Q: The target is glutamate mutase subunit S, with this sequence: MNQFNRATVILGVAASDAHAVANILIAESLREAGFLVVNLGVCTPLPEFAEAYQANPTAVAVVVGSLNGHAYDDLRDLPALRARGLLGCPVVVGGNISVGSTKSDRDRARLEQLGVDHVLDDVAHLVPLLAGLAQPVFA

The starting binder is a nanobody, with this sequence: QLQLVESGGGLVQAGGSLRLSCTASGSVSSMGWFRQGPGKEREFVAYIHLTFDLTYYADSVKGRFTISRDNAKNTLYLQMNSLKSEDTAVYYCAAKPLLEPGGFGVWGKGTRVTVSS

Structure prediction before any mutation:
């Protein structure tokens, strides 16, 4: 990270989710890793992520936290936003993707169908993922 | 300084309707309604992004609540139909001032809605 311009990450917690402590801790972890973090906070409707992207078009990713298991419903409009060109960077969803039992594979597939680029089940993988997205592409 | 004033809350029977209003004192890029029921966390209800012309609803209110805006009066409305006891909450208007980054920065004081069974 120190050998590049600081990469911008747009971060928030999905509209139906109010986990403020997790949001604050993730934001601080990303800043410690060297990212510029635009933190939208909790209960963030999807168009707010798109507005932040419009203001920060060089952002390497939009990171949406979802700890309550309702990520699909909160991100349902992602295809419409992308079709309009309002959100053009990778979208990463992390945290608890499903409510209850062993439905994680189906819920991951539903999120990927919406156009989510990366679904993380372990927050420890977030910084490495974003660092890879911030690297120049080599042919 | 942007200020938001809610009105229209009250007591209503289950199955009834109410219309909430929120007037903003300045320019905003987006507005929304949130609510906090007794002993519950604040939750998203409905939202409008004025520049993108997009509306969004929580699944729990889809088909029953309609958000709309009167730009001339700088006023956001929430039409609440088919009300249920679980809709009992203090309803807050929130807004993002024009040209400000980050999340919602301005909140109203709230208006109480009580749905009796």
């Amino acid at each position: 990270m120190n050998q590049f311009n600081r990469a911008t990450v747009i971060l928030g917690v999905a509209a139906s989710d109010a986990h403020a402590v997790a949001n604050i801790l993730i934001a601080e972890s990303l800043r410690e890793a060297g990212f510029l973090v635009v933190n939208l906070g909790v209960c963030t409707p999807l168009p707010e992520f798109a507005e932040a992207y419009q203001a920060n078009p060089t952002a390497v990713a939009v990171v949406v936290g979802s700890l309550n298991g309702h990520a699909y419903d909160d991100l349902r409009d992602l295809p419409a936003l992308r079709a309009r060109g309002l959100l053009g960077c990778p979208v990463v969803v992390g945290g608890n993707i499903s409510v209850g039992s062993t439905k994680s594979d189906r819920d991951r597939a539903r999120l990927e169908q919406l156009g989510v680029d990366h679904v993380l089940d372990d927050v420890a993988h977030l910084v490495p993922l974003l660092a890879g997205l911030a690297q120049p592409v080599f042919a | 300084q942007l200020q938001l004033v809610e009105s229209g809350g009250g007591l209503v029977q289950a199955g009834g309707s109410l219309r909430l209003s929120c007037t903003a004192s300045g320019s905003v890029s987006s507005m929304g309604w949130f609510r906090q029921g007794p002993g519950k966390e604040r939750e998203f209800v409905a939202y409008i992004h004025l520049t993108f012309d997009l509306t969004y609803y929580a699944d729990s209110v889809k088909g029953r609540f309609t958000i709309s805006r009167d730009n001339a009066k700088n006023t956001l409305y929430l039409q609440m139909n088919s009300l249920k006891s679980e809709d009992t909450a203090v309803y807050y208007c929130a807004a993002k001032p024009l040209l400000e980054p980050g999340g919602f920065g301005v909140w109203g004081k709230g208006t109480r809605v009580t749905v009796s069974s």

Where do they meet?

A: The site centres on a helical stretch of the target bearing Pro47, Glu48, Ala50 and Glu51, next to loop residues Cys43 and Pro45. Target Leu81 and Leu86 add nonpolar surface, while Asp73, Arg76, Asp77 and Arg84 add charge. Numbering runs sequentially along each chain and follows no antibody scheme. All structures and binding effects here, however plausible, are computed rather than measured.

Q: The starting nanobody is our working design. What does the substitution Phe52Ile do to it?

A: Computed binding goes down sharply. Binder Phe52 rests against target Ala50, Glu51, Gln54 and Leu86, and its backbone hydrogen-bonds to Arg84. The variant has no reliable pose, so the reason is an inference: a short, branched side chain may not cover what the flat ring does.

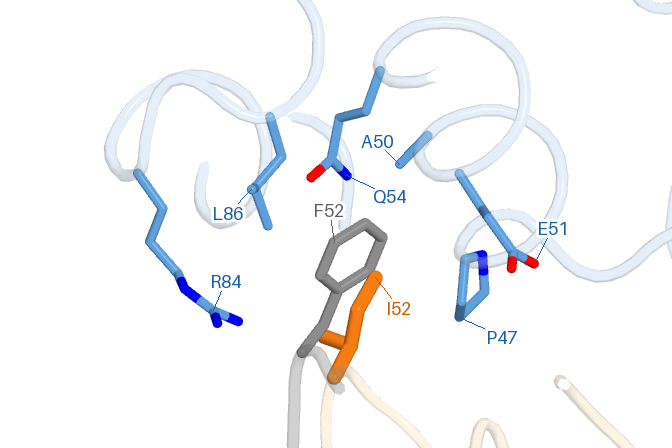
Phe52Ile, with the old side chain gray, the new one orange, and target residues including Ala50, Glu51 and Leu86 blue. The close-ups each come from a single predicted structure, whose polar contacts are dashed; the description keeps to bonds found in a majority of the models.

Q: And Phe52Leu?

A: It also ranks far worse. Leucine is hydrophobic and branches farther from the backbone than isoleucine, yet no convincing complex emerges. Greasiness alone seems insufficient for the patch around target Ala50 and Leu86.

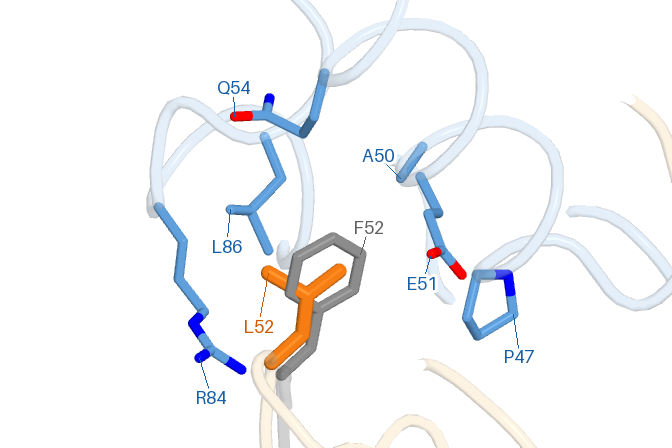
Phe52Leu beside target Ala50, Glu51, Gln54 and Leu86.

Q: What happens with Leu54Arg?

A: This is predicted to destabilize the complex greatly. Binder Leu54 touches target Pro47 and Leu81, both nonpolar. Where arginine would settle is uncertain, but burying its charge against that surface would probably be costly.

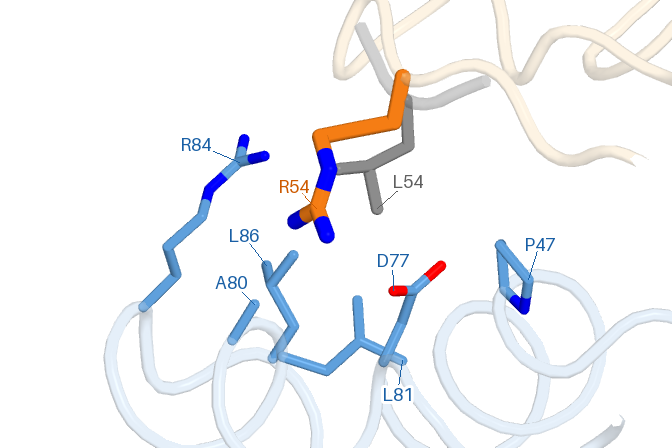
Leu54Arg laid onto the working design's pose, near target Pro47, Asp77, Leu81 and Arg84.

Q: How does Ser29Asp fare?

A: It is predicted to be strongly deleterious. Binder Ser29 hydrogen-bonds to target Glu51. The variant's contacts are unresolved, but aspartate would replace a hydrogen-bond donor with a negative charge, which presumably repels the glutamate.

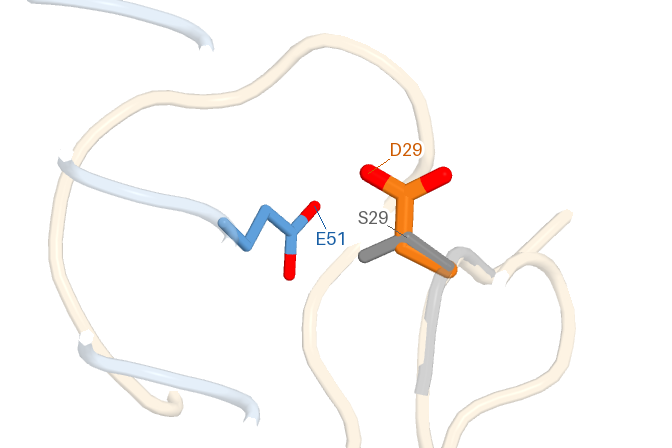
Ser29Asp beside target Glu51.

Q: What about His49Asn?

A: The variant ranks far worse. Binder His49 lies against target Pro47 and Glu51 and hydrogen-bonds to the latter. Asparagine can also donate hydrogen bonds, but may lack the reach and surface of the ring. There is no trustworthy pose to check this against.

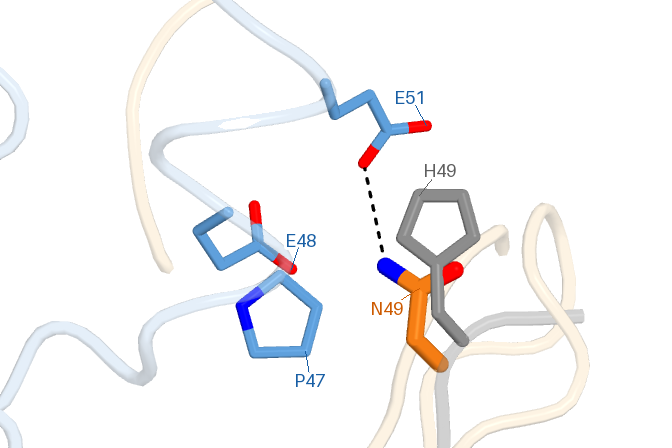
His49Asn with target Pro47, Glu48 and Glu51.

Q: What does the round with Tyr47Arg show?

A: Computed binding goes down steeply. Binder Tyr47 spreads over target Pro45, Pro47 and Glu48, with a hydrogen bond to Glu48. Arginine could in principle pair with that glutamate, but the variant cannot be placed reliably. Aromatic rings stack well on prolines, and charge may be a poor replacement for that fit.

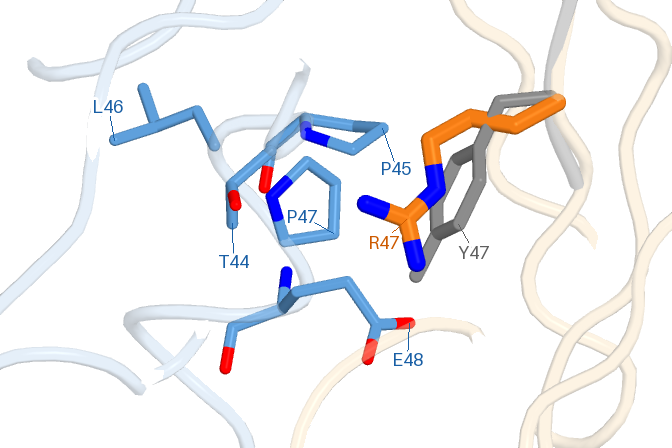
Tyr47Arg superimposed on the working design's pose, with target Pro45, Pro47 and Glu48.

Q: And Ser29Gly?

A: It ranks far worse, with no dependable binding geometry. Glycine brings no charge, so repulsion cannot explain both results at this position. Both substitutions remove the hydroxyl that bonds to target Glu51, a plausible common cause, and glycine may also loosen the binder's loop.

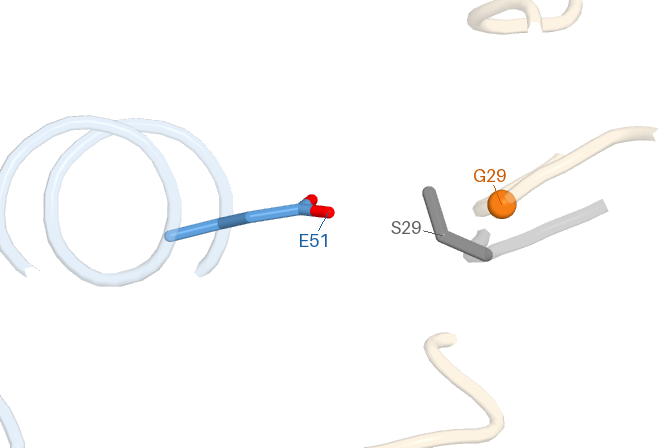
Ser29Gly next to target Glu51.

Q: How does Phe52Lys compare with the working design?

A: It is predicted to destabilize the complex severely, and its placement is unclear. Although target Glu51 offers an opposite charge nearby, a thin, flexible lysine probably cannot reproduce the ring's fit against target Ala50 and Leu86.

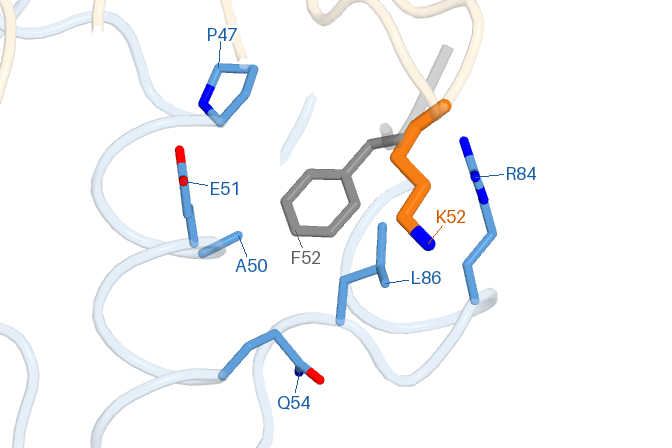
Phe52Lys laid onto the working design's pose, near target Ala50, Glu51, Arg84 and Leu86.

Q: What about Phe52Trp?

A: It ranks worse, though less drastically than the earlier replacements there. Keeping an aromatic ring may preserve some packing around target Ala50 and Leu86, while the extra bulk may fit awkwardly. The pose is too uncertain to say more.

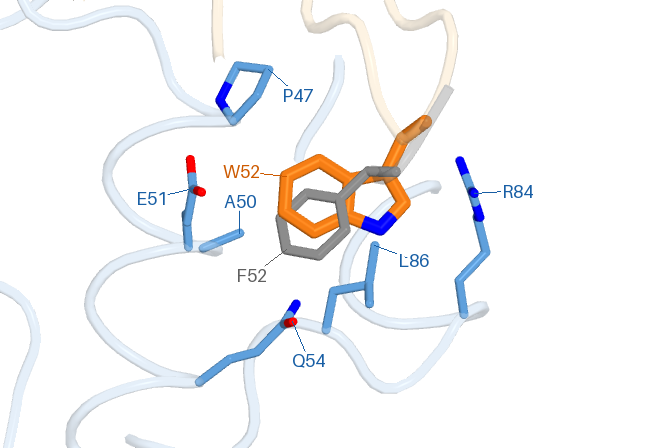
Phe52Trp among target Pro47, Ala50, Glu51 and Leu86.

Q: What does Tyr56Phe do?

A: Computed binding goes down by a wide margin. Binder Tyr56 hydrogen-bonds to the backbone of target Asp73 and Asp74 and leans on Asp74 and Asp77. Phenylalanine lacks only the hydroxyl, yet gives no well-defined complex, suggesting that this group anchors the ring in acidic surroundings.

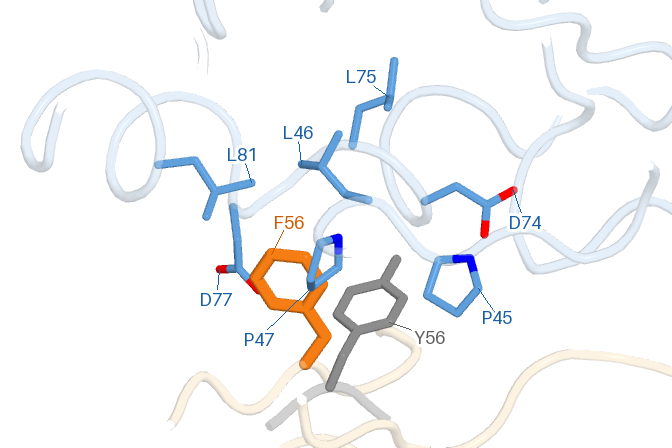
Tyr56Phe with target Pro47, Asp74 and Asp77.

Q: And His49Ser?

A: That substitution is predicted to be highly deleterious, so the working design is still the starting sequence. Serine's contacts cannot be assigned, but it is probably too short to touch target Pro47 and bond to Glu51 as histidine does.

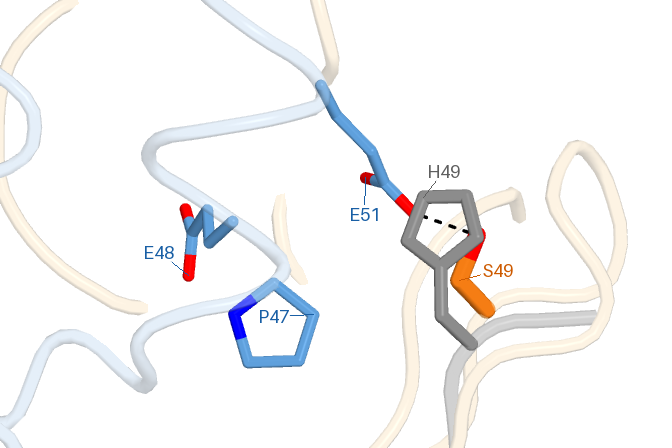
His49Ser near target Pro47, Glu48 and Glu51.

Q: What happens with Phe104Leu?

A: It ranks better and becomes the working design. Binder Phe104 touches target Pro45, whereas leucine touches both Pro45 and Glu48, perhaps because its shape suits that edge. Elsewhere, binder Leu54 loses contact with target Leu81, and binder Lys96 loses its salt bridges to target Glu48 and Glu51. Those interactions therefore seem dispensable in this variant.

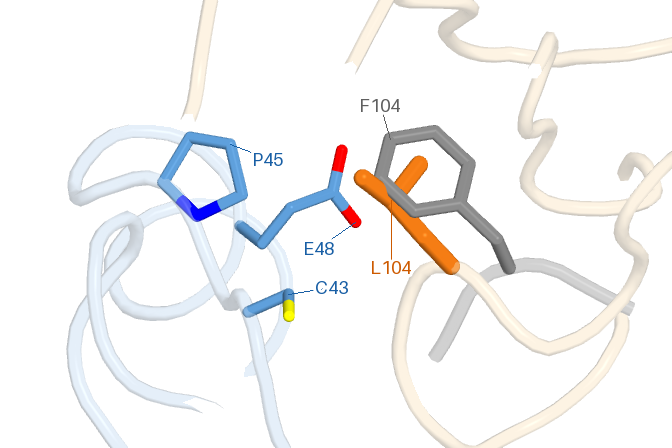
Phe104Leu beside target Cys43, Pro45 and Glu48.

Q: With Leu104 carried forward, how does His49Trp fare?

A: Computed binding goes down heavily. In this working design, binder His49 still touches target Pro47 and hydrogen-bonds to Glu51. Tryptophan offers both a ring and a donor, but yields no credible pose, possibly because it is too large for the space.

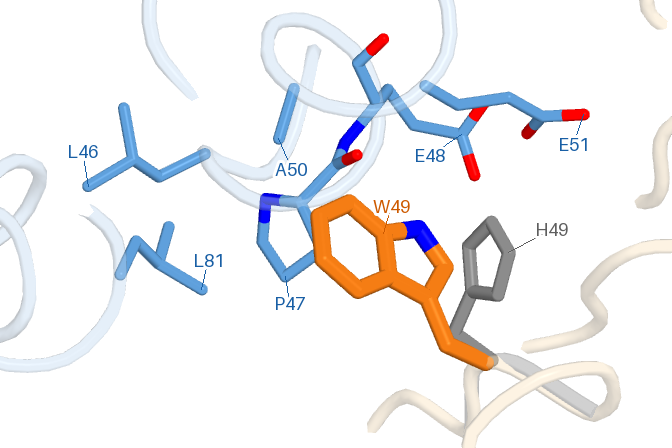
His49Trp superimposed on the working design's pose, with target Pro47, Glu48, Ala50 and Glu51.

Q: What does Phe52Trp do in this background?

A: Here it ranks far worse. Binder Phe52 now rests on target Ala50, Glu51 and Leu86, keeping its backbone bond to Arg84. The tryptophan variant again has no settled position, consistent with a patch that suits the smaller ring.

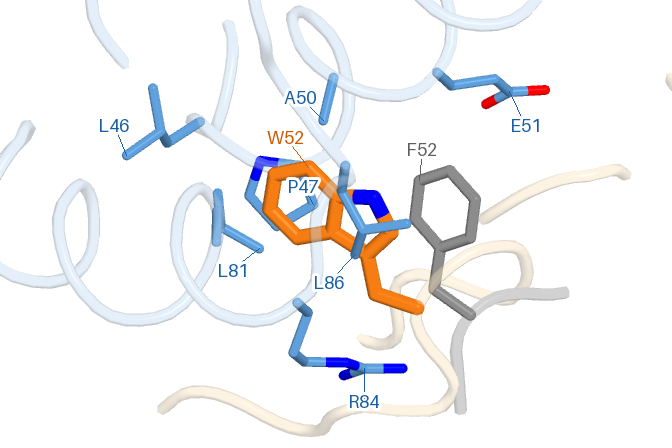
Phe52Trp laid onto the working design's pose, near target Ala50, Glu51, Arg84 and Leu86.

Q: And Phe52Leu in the same background?

A: It is predicted to be strongly deleterious, as before, and its contacts remain undefined. The change at binder position 104 apparently does not relax the preference for phenylalanine against target Ala50 and Leu86.

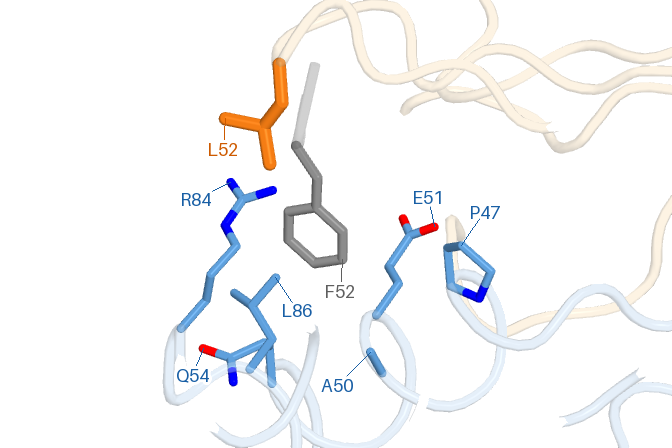
Phe52Leu overlaid on the working design's pose, with target Ala50, Glu51, Gln54 and Leu86.

Q: What about Leu99Gly?

A: This is predicted to stabilize the complex greatly, and it joins the working design. Neither leucine nor glycine at binder position 99 makes a persistent target contact. Elsewhere, binder Phe52 gains packing against target Pro47, and binder Tyr56 gains a hydrogen bond to target Asp77. Glycine may let its loop adopt a shape that seats the nanobody better, but the contacts do not establish a mechanism.

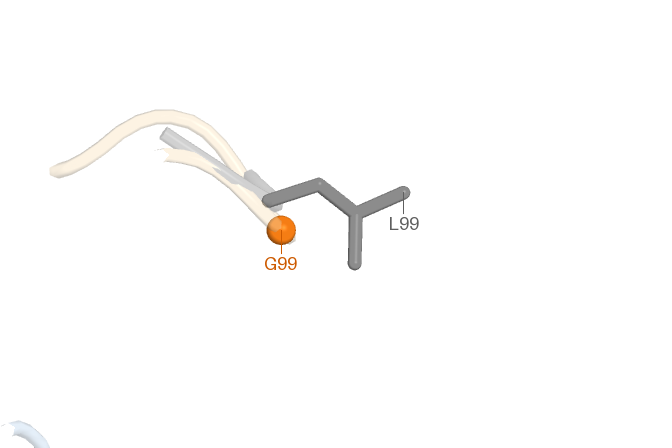
Leu99Gly, with no target residue close enough to be drawn.

Q: With Gly99 also in place, what does His49Glu do?

A: The variant ranks far worse and is not kept. Binder His49's contact with target Pro47 and hydrogen bond to Glu51 give way to an uncertain pose. Glutamate could repel Glu51, but neutral replacements fare badly too, so histidine's particular size and bonding geometry probably matter.

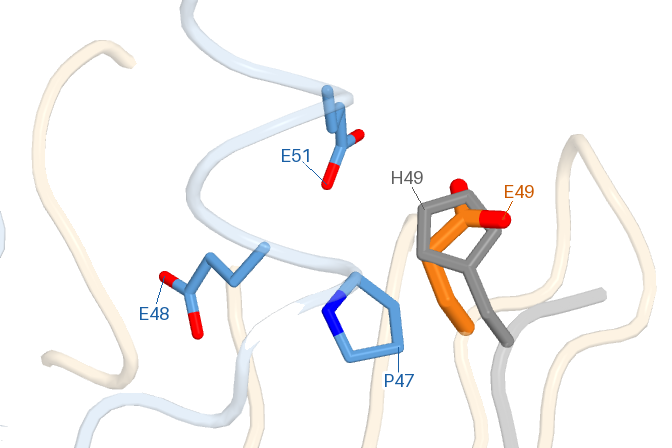
His49Glu beside target Pro47, Glu48 and Glu51.

Q: Which design ranks best overall?

A: Leu99Gly + Phe104Leu, which ranks far better than the start, with a moderately confident predicted interface. Its sequence is: QLQLVESGGGLVQAGGSLRLSCTASGSVSSMGWFRQGPGKEREFVAYIHLTFDLTYYADSVKGRFTISRDNAKNTLYLQMNSLKSEDTAVYYCAAKPLGEPGGLGVWGKGTRVTVSS

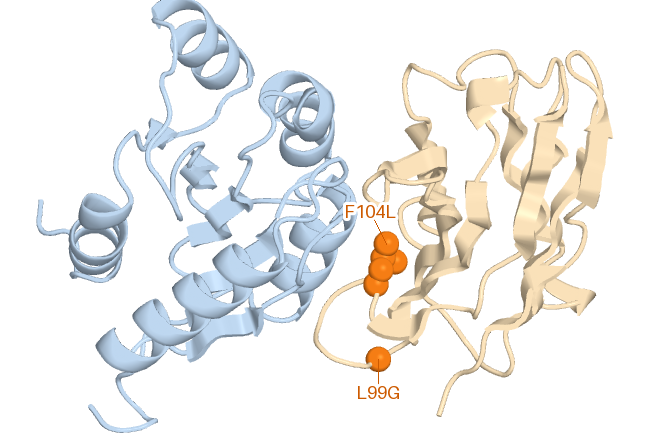
The whole final complex, with the target pale blue, the binder pale orange, and the Leu99Gly + Phe104Leu sites as orange spheres.

Q: So what does this target want from a binder?

A: The predictions favor close packing around target Pro45 and Pro47, combined with hydrogen-bond donors for the nearby acids. On the binder, that means Tyr47 bonding to target Glu48, His49 and Ser29 to Glu51, and Tyr56 to Asp77. They also favor binder Phe52 across target Pro47, Ala50, Glu51 and Leu86, nonpolar Leu54 against Pro47, leucine over phenylalanine at position 104, and glycine over leucine at position 99, away from direct contact.

Binder Ser30, Phe34, Phe44 and Asp59 also meet the target, at Glu48, Cys43, Ala15 and Arg76 respectively, but no substitution tests their importance.

The predictions disfavor removing the binder's hydroxyls at 29 and 56, placing acids opposite target Glu51, and swapping the rings at 49 and 52 for larger rings or nonaromatic side chains. Despite the site's many acids, they also disfavor trading the packing at binder positions 47, 52 and 54 for positive charge.